Mutations in a minibinder against mobilisation protein MobC

The target is mobilisation protein (MobC) from Lachnospiraceae.

Target sequence: MSNRDKIVLFRMKPEELKLVYDKMEAAGVKNLSAFIRKLVLTGYVIEVDMSDFREIRRLASINSNNLNQYARRANETGSIYKADIENLQKSHQEIIRLLGELLDKFTAMS

Starting binder sequence: NNDVLTYKDMIAILKDLRKANKKGMSYILELIKISGGELADALQEAYAEGEELADLFTKLIKVKEILLKAAEEAEDNN

The two are predicted to dock like this:
């Protein structure tokens, strides 16, 4: 049985709705319900605040590079510095905090 | 568009970050082998933090994979 007998209602700001119609025009789609349904069924939920995700990516890359350098120096000179390990731990804690916030946002969306 | 990521894009990035974290954990183990005292203790704490990061990356990946699979299954049930 193929039926669309369920109604979904939501509110949009006027400027948000204008952006939706601009995207429909660019895609050549005239039916608002069909456009939204296609995006929801074939698209993915898009994260609203990407700054935390970009920061996680940046911090994780820096940590990997720094740890490689620490290992090379330790093997070459025998030197390991407490300040470097303290910076590593600060960076780990910030990444953990940001990941936790992202997980909370995603579980709250359900 | 640089401001918008799909779940598929995010899963790929998260898996790369998890792999980089595991590589970092292996470097921490190397440092532990050549350290002692308070420095070795601090490195062991950093390793435990790396384990927590790995768990968080895995949890986030699983959430996104579930949502991706649900979307793909809806498409295939024509």
């Amino acid at each position: 049985m193929s039926n669309r007998d369920k109604i979904v209602l939501f509110r949009m700001k006027p400027e948000e709705l204008k952006l939706v119609y601009d995207k429909m025009e660019a895609a050549g789609v005239k039916n608002l319900s069909a456009f939204i349904r296609k995006l929801v069924l074939t698209g993915y939920v898009i994260e609203v605040d990407m700054s935390d995700f970009r920061e996680i990516r940046r911090l994780a890359s820096i940590n990997s590079n720094n740890l490689n350098q620490y290992a090379r120096r330790a093997n070459e000179t025998g030197s390991i510095y407490k300040a470097d390990i303290e910076n590593l731990q600060k960076s780990h804690q910030e990444i953990i905090r940001l990941l936790g916030e992202l997980l909370d946002k995603f579980t709250a969306m359900s | 568009n640089n401001d918008v990521l799909t779940y598929k894009d995010m899963i790929a990035i998260l898996k790369d970050l998890r792999k980089a974290n595991k590589k970092g954990m292996s470097y921490i183990l190397e440092l532990i082998k050549i350290s002692g005292g308070e420095l070795a203790d601090a490195l062991q704490e950093a390793y435990a933090e790396g384990e927590e990061l790995a768990d968080l990356f895995t949890k986030l990946i699983k959430v996104k994979e579930i949502l991706l699979k649900a979307a793909e299954e809806a498409e295939d049930n024509n």

All structures and binding effects described here are computed predictions, not laboratory measurements.

1. Q: Is the binder mutation I66K good or bad for binding? A: Very good, by prediction. Neither side chain at this helix 2 position holds a target contact, although binder E49 gains a hydrogen bond to target Q89. The contacts hardly explain so large an effect. This mutant becomes the parent, the best design so far, on which further mutations are made.

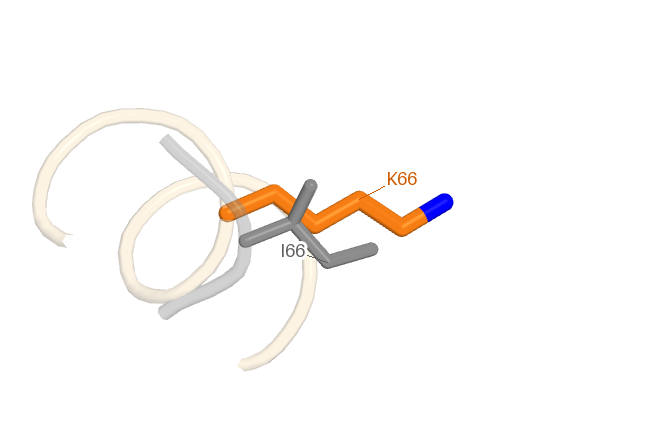
I66K, with no target residue near enough to draw; close-ups show old side chains in gray, new ones in orange and target residues in blue. These views use one predicted model apiece and draw its polar contacts as dashes; only those that persist from model to model count as bonds in the text.

2. Q: Is G24I with L53R harmful or helpful to the complex? A: Very harmful in the model, so the parent stays. G24 in helix 1 grazes target L67, and L53 in helix 2 packs against target H92, I95 and I96. The mutant cannot be placed reliably. Crowding at 24 or buried charge at 53 could be responsible.

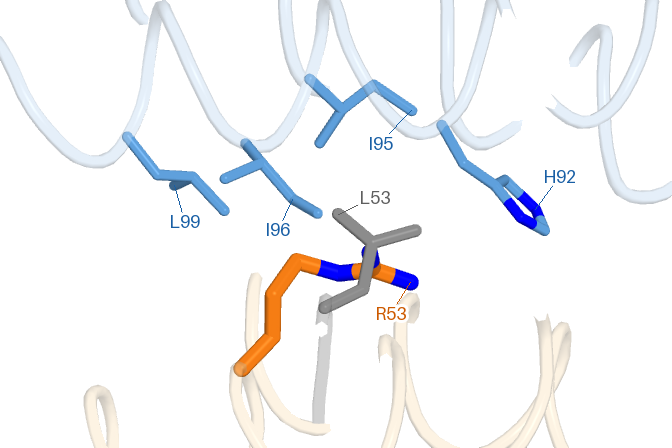
L53R beside target H92, I95, I96 and L99.

3. Q: Would swapping the parent for the D9E mutant improve binding? A: No, the predicted change is lateral, and D9 stays. Neither acid at this helix 1 position steadily touches the target. Elsewhere, binder L60 picks up target L99 while binder L14 loses target F53.

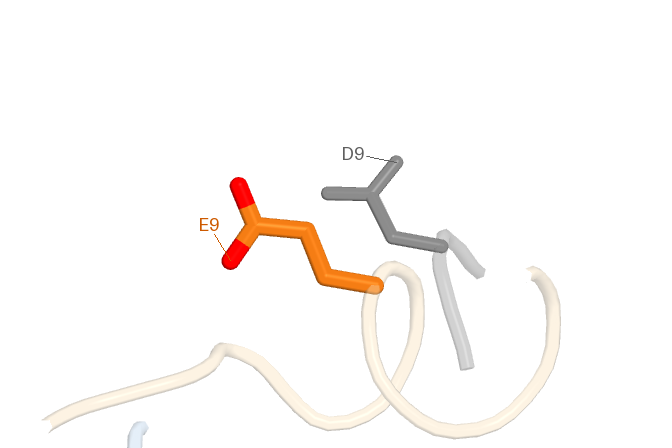
D9E, with no target residue close enough to show.

4. Q: Would you keep or drop the mutant combining E49N and L53I? A: Either way; predicted binding hardly shifts, and the parent stays. In helix 2, E49 hydrogen-bonds to target Q89, H92 and Q93, while N49 retains only the Q93 bond. I53 preserves leucine's hydrophobic contacts, and binder L5 gains a backbone hydrogen bond with target I46.

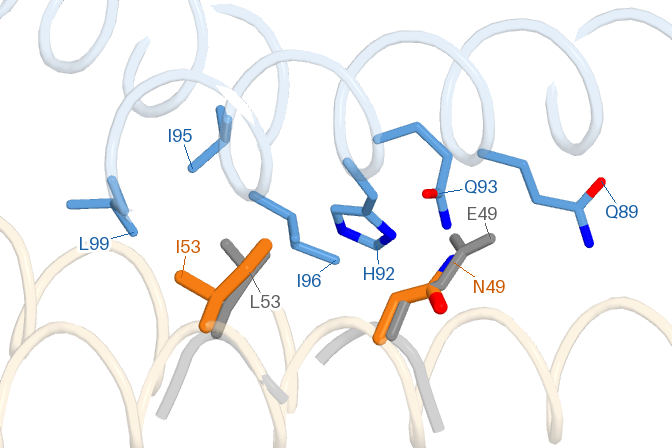
E49N and L53I with target Q89, H92, Q93, I95, I96 and L99.

5. Q: Good or bad for binding: A46Y? A: Very bad in the prediction, so it is dropped. A46 in helix 2 lightly touches target L88, Q89 and H92. The mutant has no dependable bound structure, suggesting that a rigid ring does not fit there.

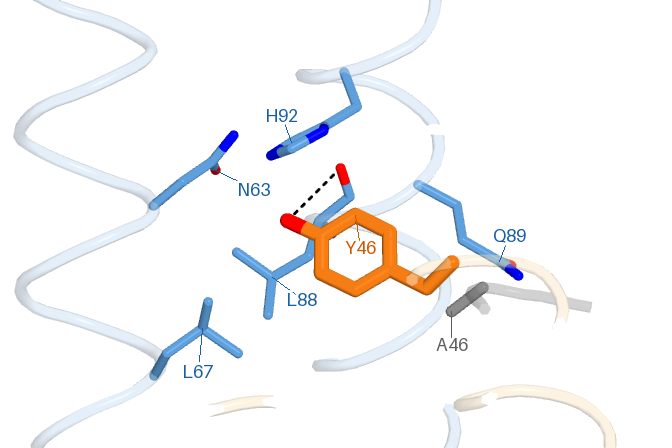
A46Y among target N63, L67, L88, Q89 and H92.

6. Q: Is E49D harmful or helpful to the complex? A: Harmful, as modelled, and E49 stays. Aspartate keeps the charge and the hydrogen bond to target Q93 but loses those to Q89 and H92, probably because it is one carbon shorter.

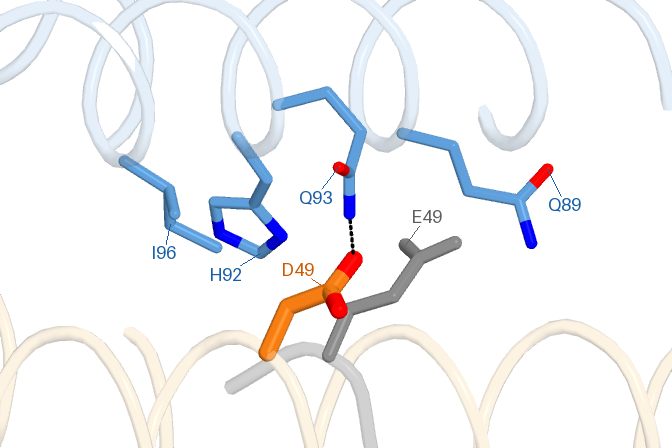
E49D facing target Q89, H92, Q93 and I96.

7. Q: Would replacing the parent with the G50L mutant improve binding? A: No, it is a large predicted setback and is discarded. G50 in helix 2 just brushes target H92, and with leucine no convincing complex emerges. The helices may approach too closely here for a bulky side chain.

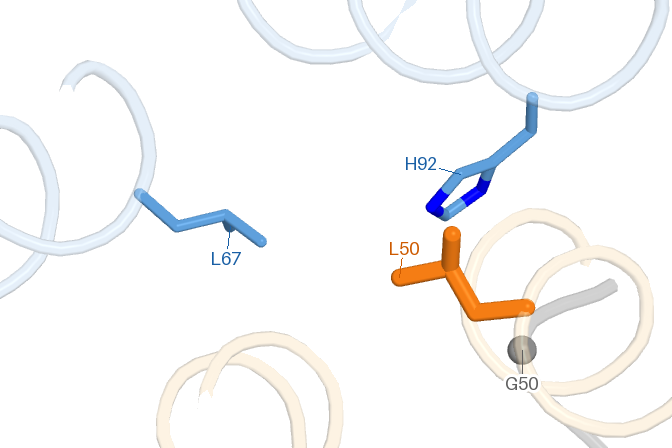
G50L laid onto the parent's pose, near target L67 and H92.

8. Q: Would you keep the L53S mutant or drop it? A: Drop it; predicted binding suffers greatly, and the binder's placement becomes uncertain. Small, polar serine presumably cannot replace leucine against target H92, I95 and I96. Together with the isoleucine and arginine mutants, this suggests that position 53 needs hydrophobic bulk.

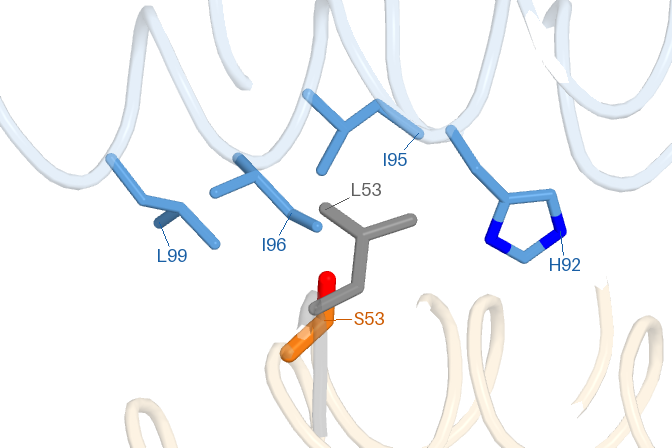
L53S next to target H92, I95, I96 and L99.

9. Q: Good or bad for binding: E49N alone? A: Very bad, the model says, so the parent stays. Asparagine again loses the hydrogen bonds to target Q89 and H92. Mutant 4 tolerates the same loss, so L53I seems to compensate there, though the unchanged contacts at 53 do not show how.

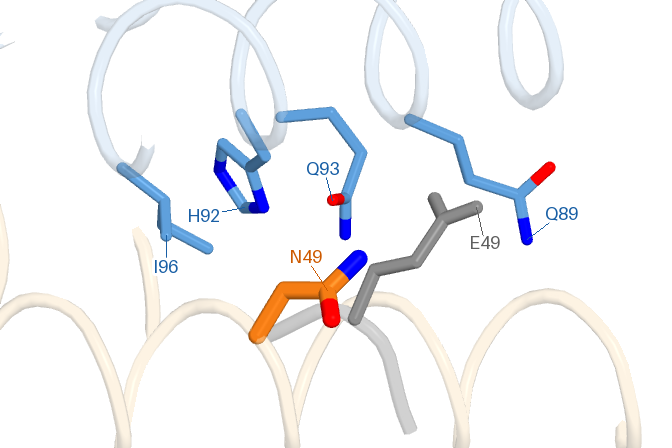
E49N facing target Q89, H92, Q93 and I96.

10. Q: Is E49L with L60Y harmful or helpful to the complex? A: Very harmful by prediction, and both are dropped. No reliable bound arrangement is found. Leucine cannot make E49's hydrogen bonds, and tyrosine adds a hydroxyl where L60, in helix 2, meets nonpolar target L102, L103 and F106. Either change could be at fault.

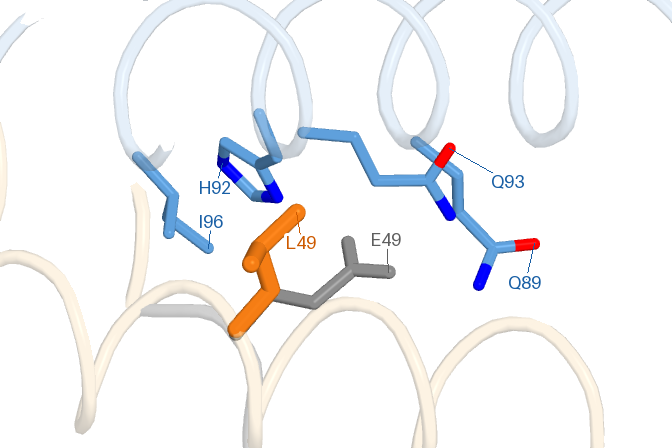
E49L laid onto the parent's pose, with target Q89, H92, Q93 and I96.

11. Q: Would swapping the parent for the K64L mutant improve binding? A: Yes, a predicted improvement, making it the new parent. Both side chains lie against target F106 from helix 2, but leucine probably suits the aromatic ring better than charged lysine. Binder M10 and L67 now also reach F106, and the latter meets target M109, extending a hydrophobic cluster.

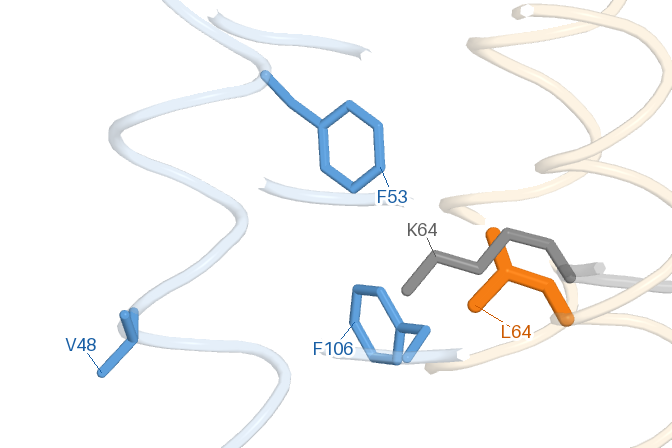
K64L with target V48, F53 and F106.

12. Q: Would you keep the N78L mutant or drop it? A: Either way; computed binding is about the same, and N78 stays. This last binder residue skims target N31 as asparagine and rests on target L41 as leucine. A contact from a presumably mobile tail may add little.

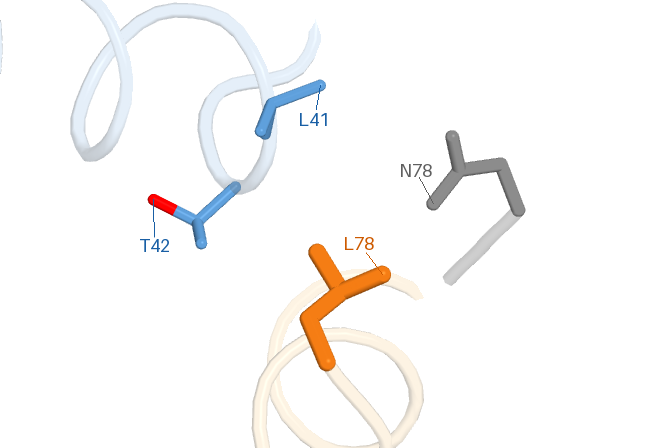
N78L near target L41 and T42, with the parent laid onto the mutant's pose.

13. Q: Good or bad for binding: Y27L with E45S? A: Neither, by prediction, so the parent stays. In helix 1, L27 still touches target L67 and N68 but loses A71 and the hydrogen bond to N68. In helix 2, S45 loses glutamate's bond to target Q89. A new salt bridge from binder E38 to target K82 may offset these losses.

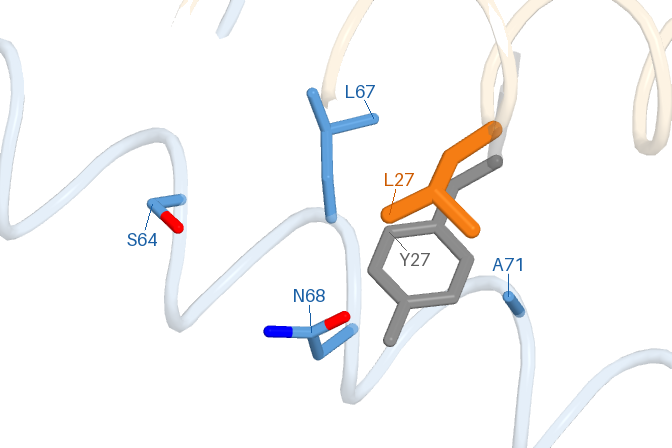
Y27L beside target S64, L67, N68 and A71.

14. Q: Is L43I with A46Q harmful or helpful to the complex? A: Roughly neutral in the model; neither is carried forward. In helix 2, I43 keeps target I85 and adds I80. Q46 packs against target L88 and Q89 and hydrogen-bonds to H92 and the Q89 backbone, perhaps bending where tyrosine cannot. However, binder E45 and E49 lose their bonds to Q89, an apparently even trade.

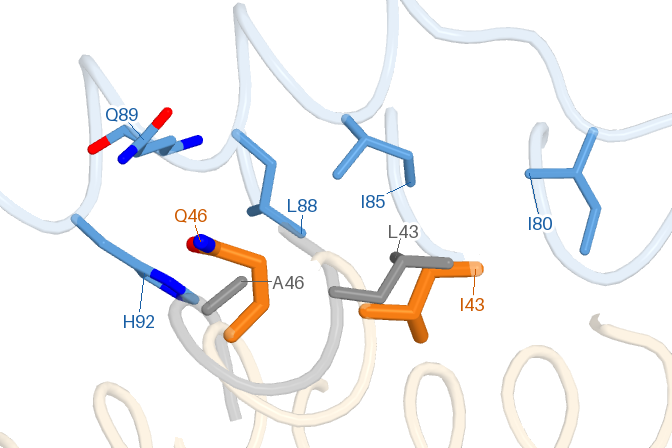
A46Q and L43I with target I80, I85, L88, Q89 and H92.

15. Q: Would exchanging the parent for the L60F mutant improve binding? A: No, it is predicted to be a sideways move, and L60 stays. Phenylalanine keeps target L102, L103 and F106 and adds L99. This patch accepts a ring, but leucine seems to cover it adequately.

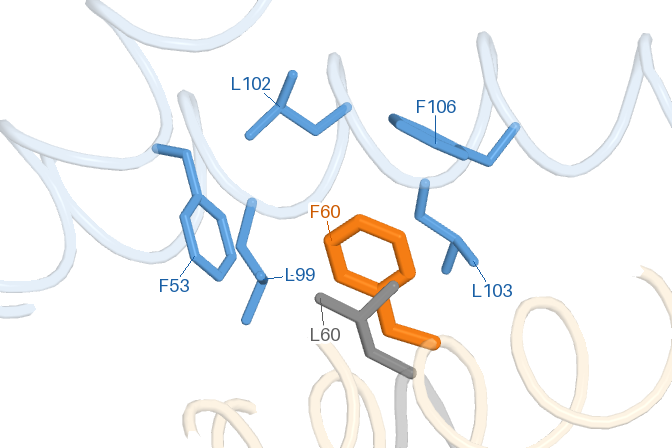
L60F among target F53, L99, L102, L103 and F106.

16. Q: Would you keep or drop the mutant combining T6S and E49D? A: Either way; expected binding barely moves, and the parent stays. In helix 1, S6 trades a faint contact with target I46 for faint ones with T42 and G43. D49 again loses the bonds to target Q89 and H92. Unlike mutant 6, this one carries T6S and K64L, and either might cushion the loss.

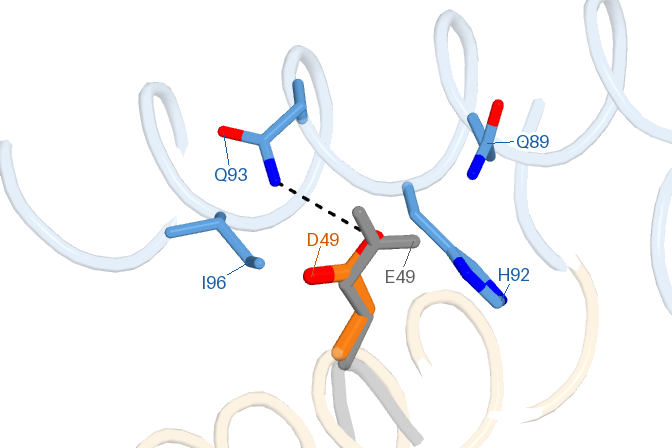
E49D beside target Q89, H92, Q93 and I96.

17. Q: Good or bad for binding: L17A with S35D? A: Good, as predicted, and this mutant becomes the parent. In helix 1, A17 keeps target R57 and adds I56, while binder D16 gains a salt bridge to R57, possibly because alanine makes room. Loop residue 35 only grazes target I80, before and after. Neither mutation is tested alone, so the credit cannot be assigned.

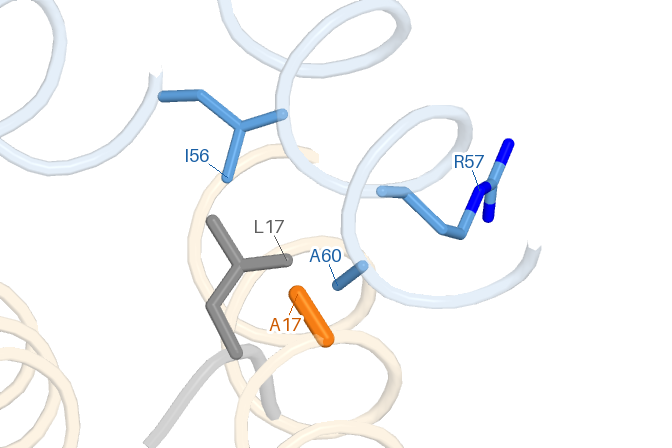
L17A with target I56, R57 and A60.

18. Q: Is I34A harmful or helpful to the complex? A: Neither, in the prediction, and I34 stays. Late in helix 1, isoleucine lies against target A74, N75 and I80, whereas alanine scarcely reaches A74 and I80. That packing may be dispensable, or balanced by binder E30 newly meeting target A71.

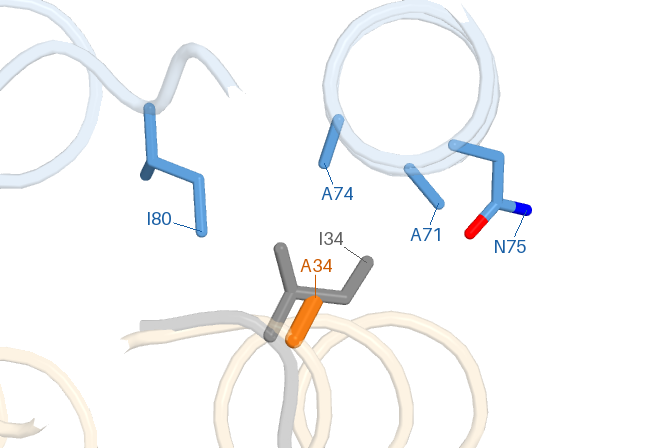
I34A near target A71, A74, N75 and I80.

The best design overall is mutant 17, which carries I66K, K64L, L17A and S35D and is predicted to bind far better than the start.

Final sequence: NNDVLTYKDMIAILKDARKANKKGMSYILELIKIDGGELADALQEAYAEGEELADLFTKLIKVLEKLLKAAEEAEDNN

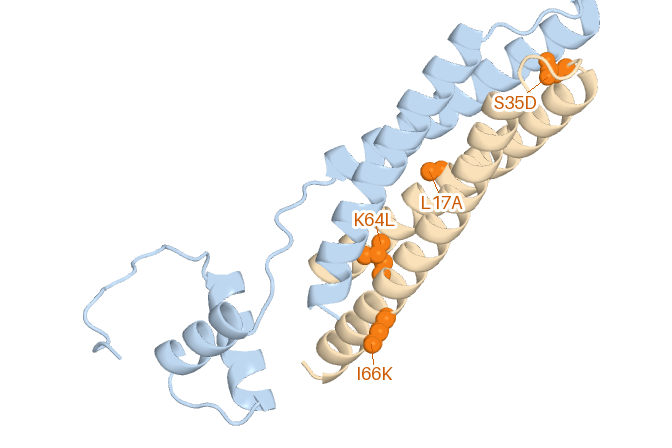
The final complex, with the target pale blue, the binder pale orange and side chains that differ from the start as orange spheres.

Against MobC, the predictions favor a long hydrophobic face on two binder helices. In helix 2, position 53 wants leucine or a similar side chain against target H92, I95 and I96. Position 60 takes leucine or phenylalanine, and 64 prefers leucine to lysine beside target F106. Helix 1 covers target F53 with M10, I13 and L14. Glutamate is the safest choice at 49, bonding to target Q89, H92 and Q93; shorter side chains are tolerated only alongside other mutations.

The predictions also favor alanine at 17 together with aspartate at 35 and, for unclear reasons, lysine at 66. They argue against tyrosine at 46, leucine at 50, serine at 53, and the pairs G24I with L53R and E49L with L60Y.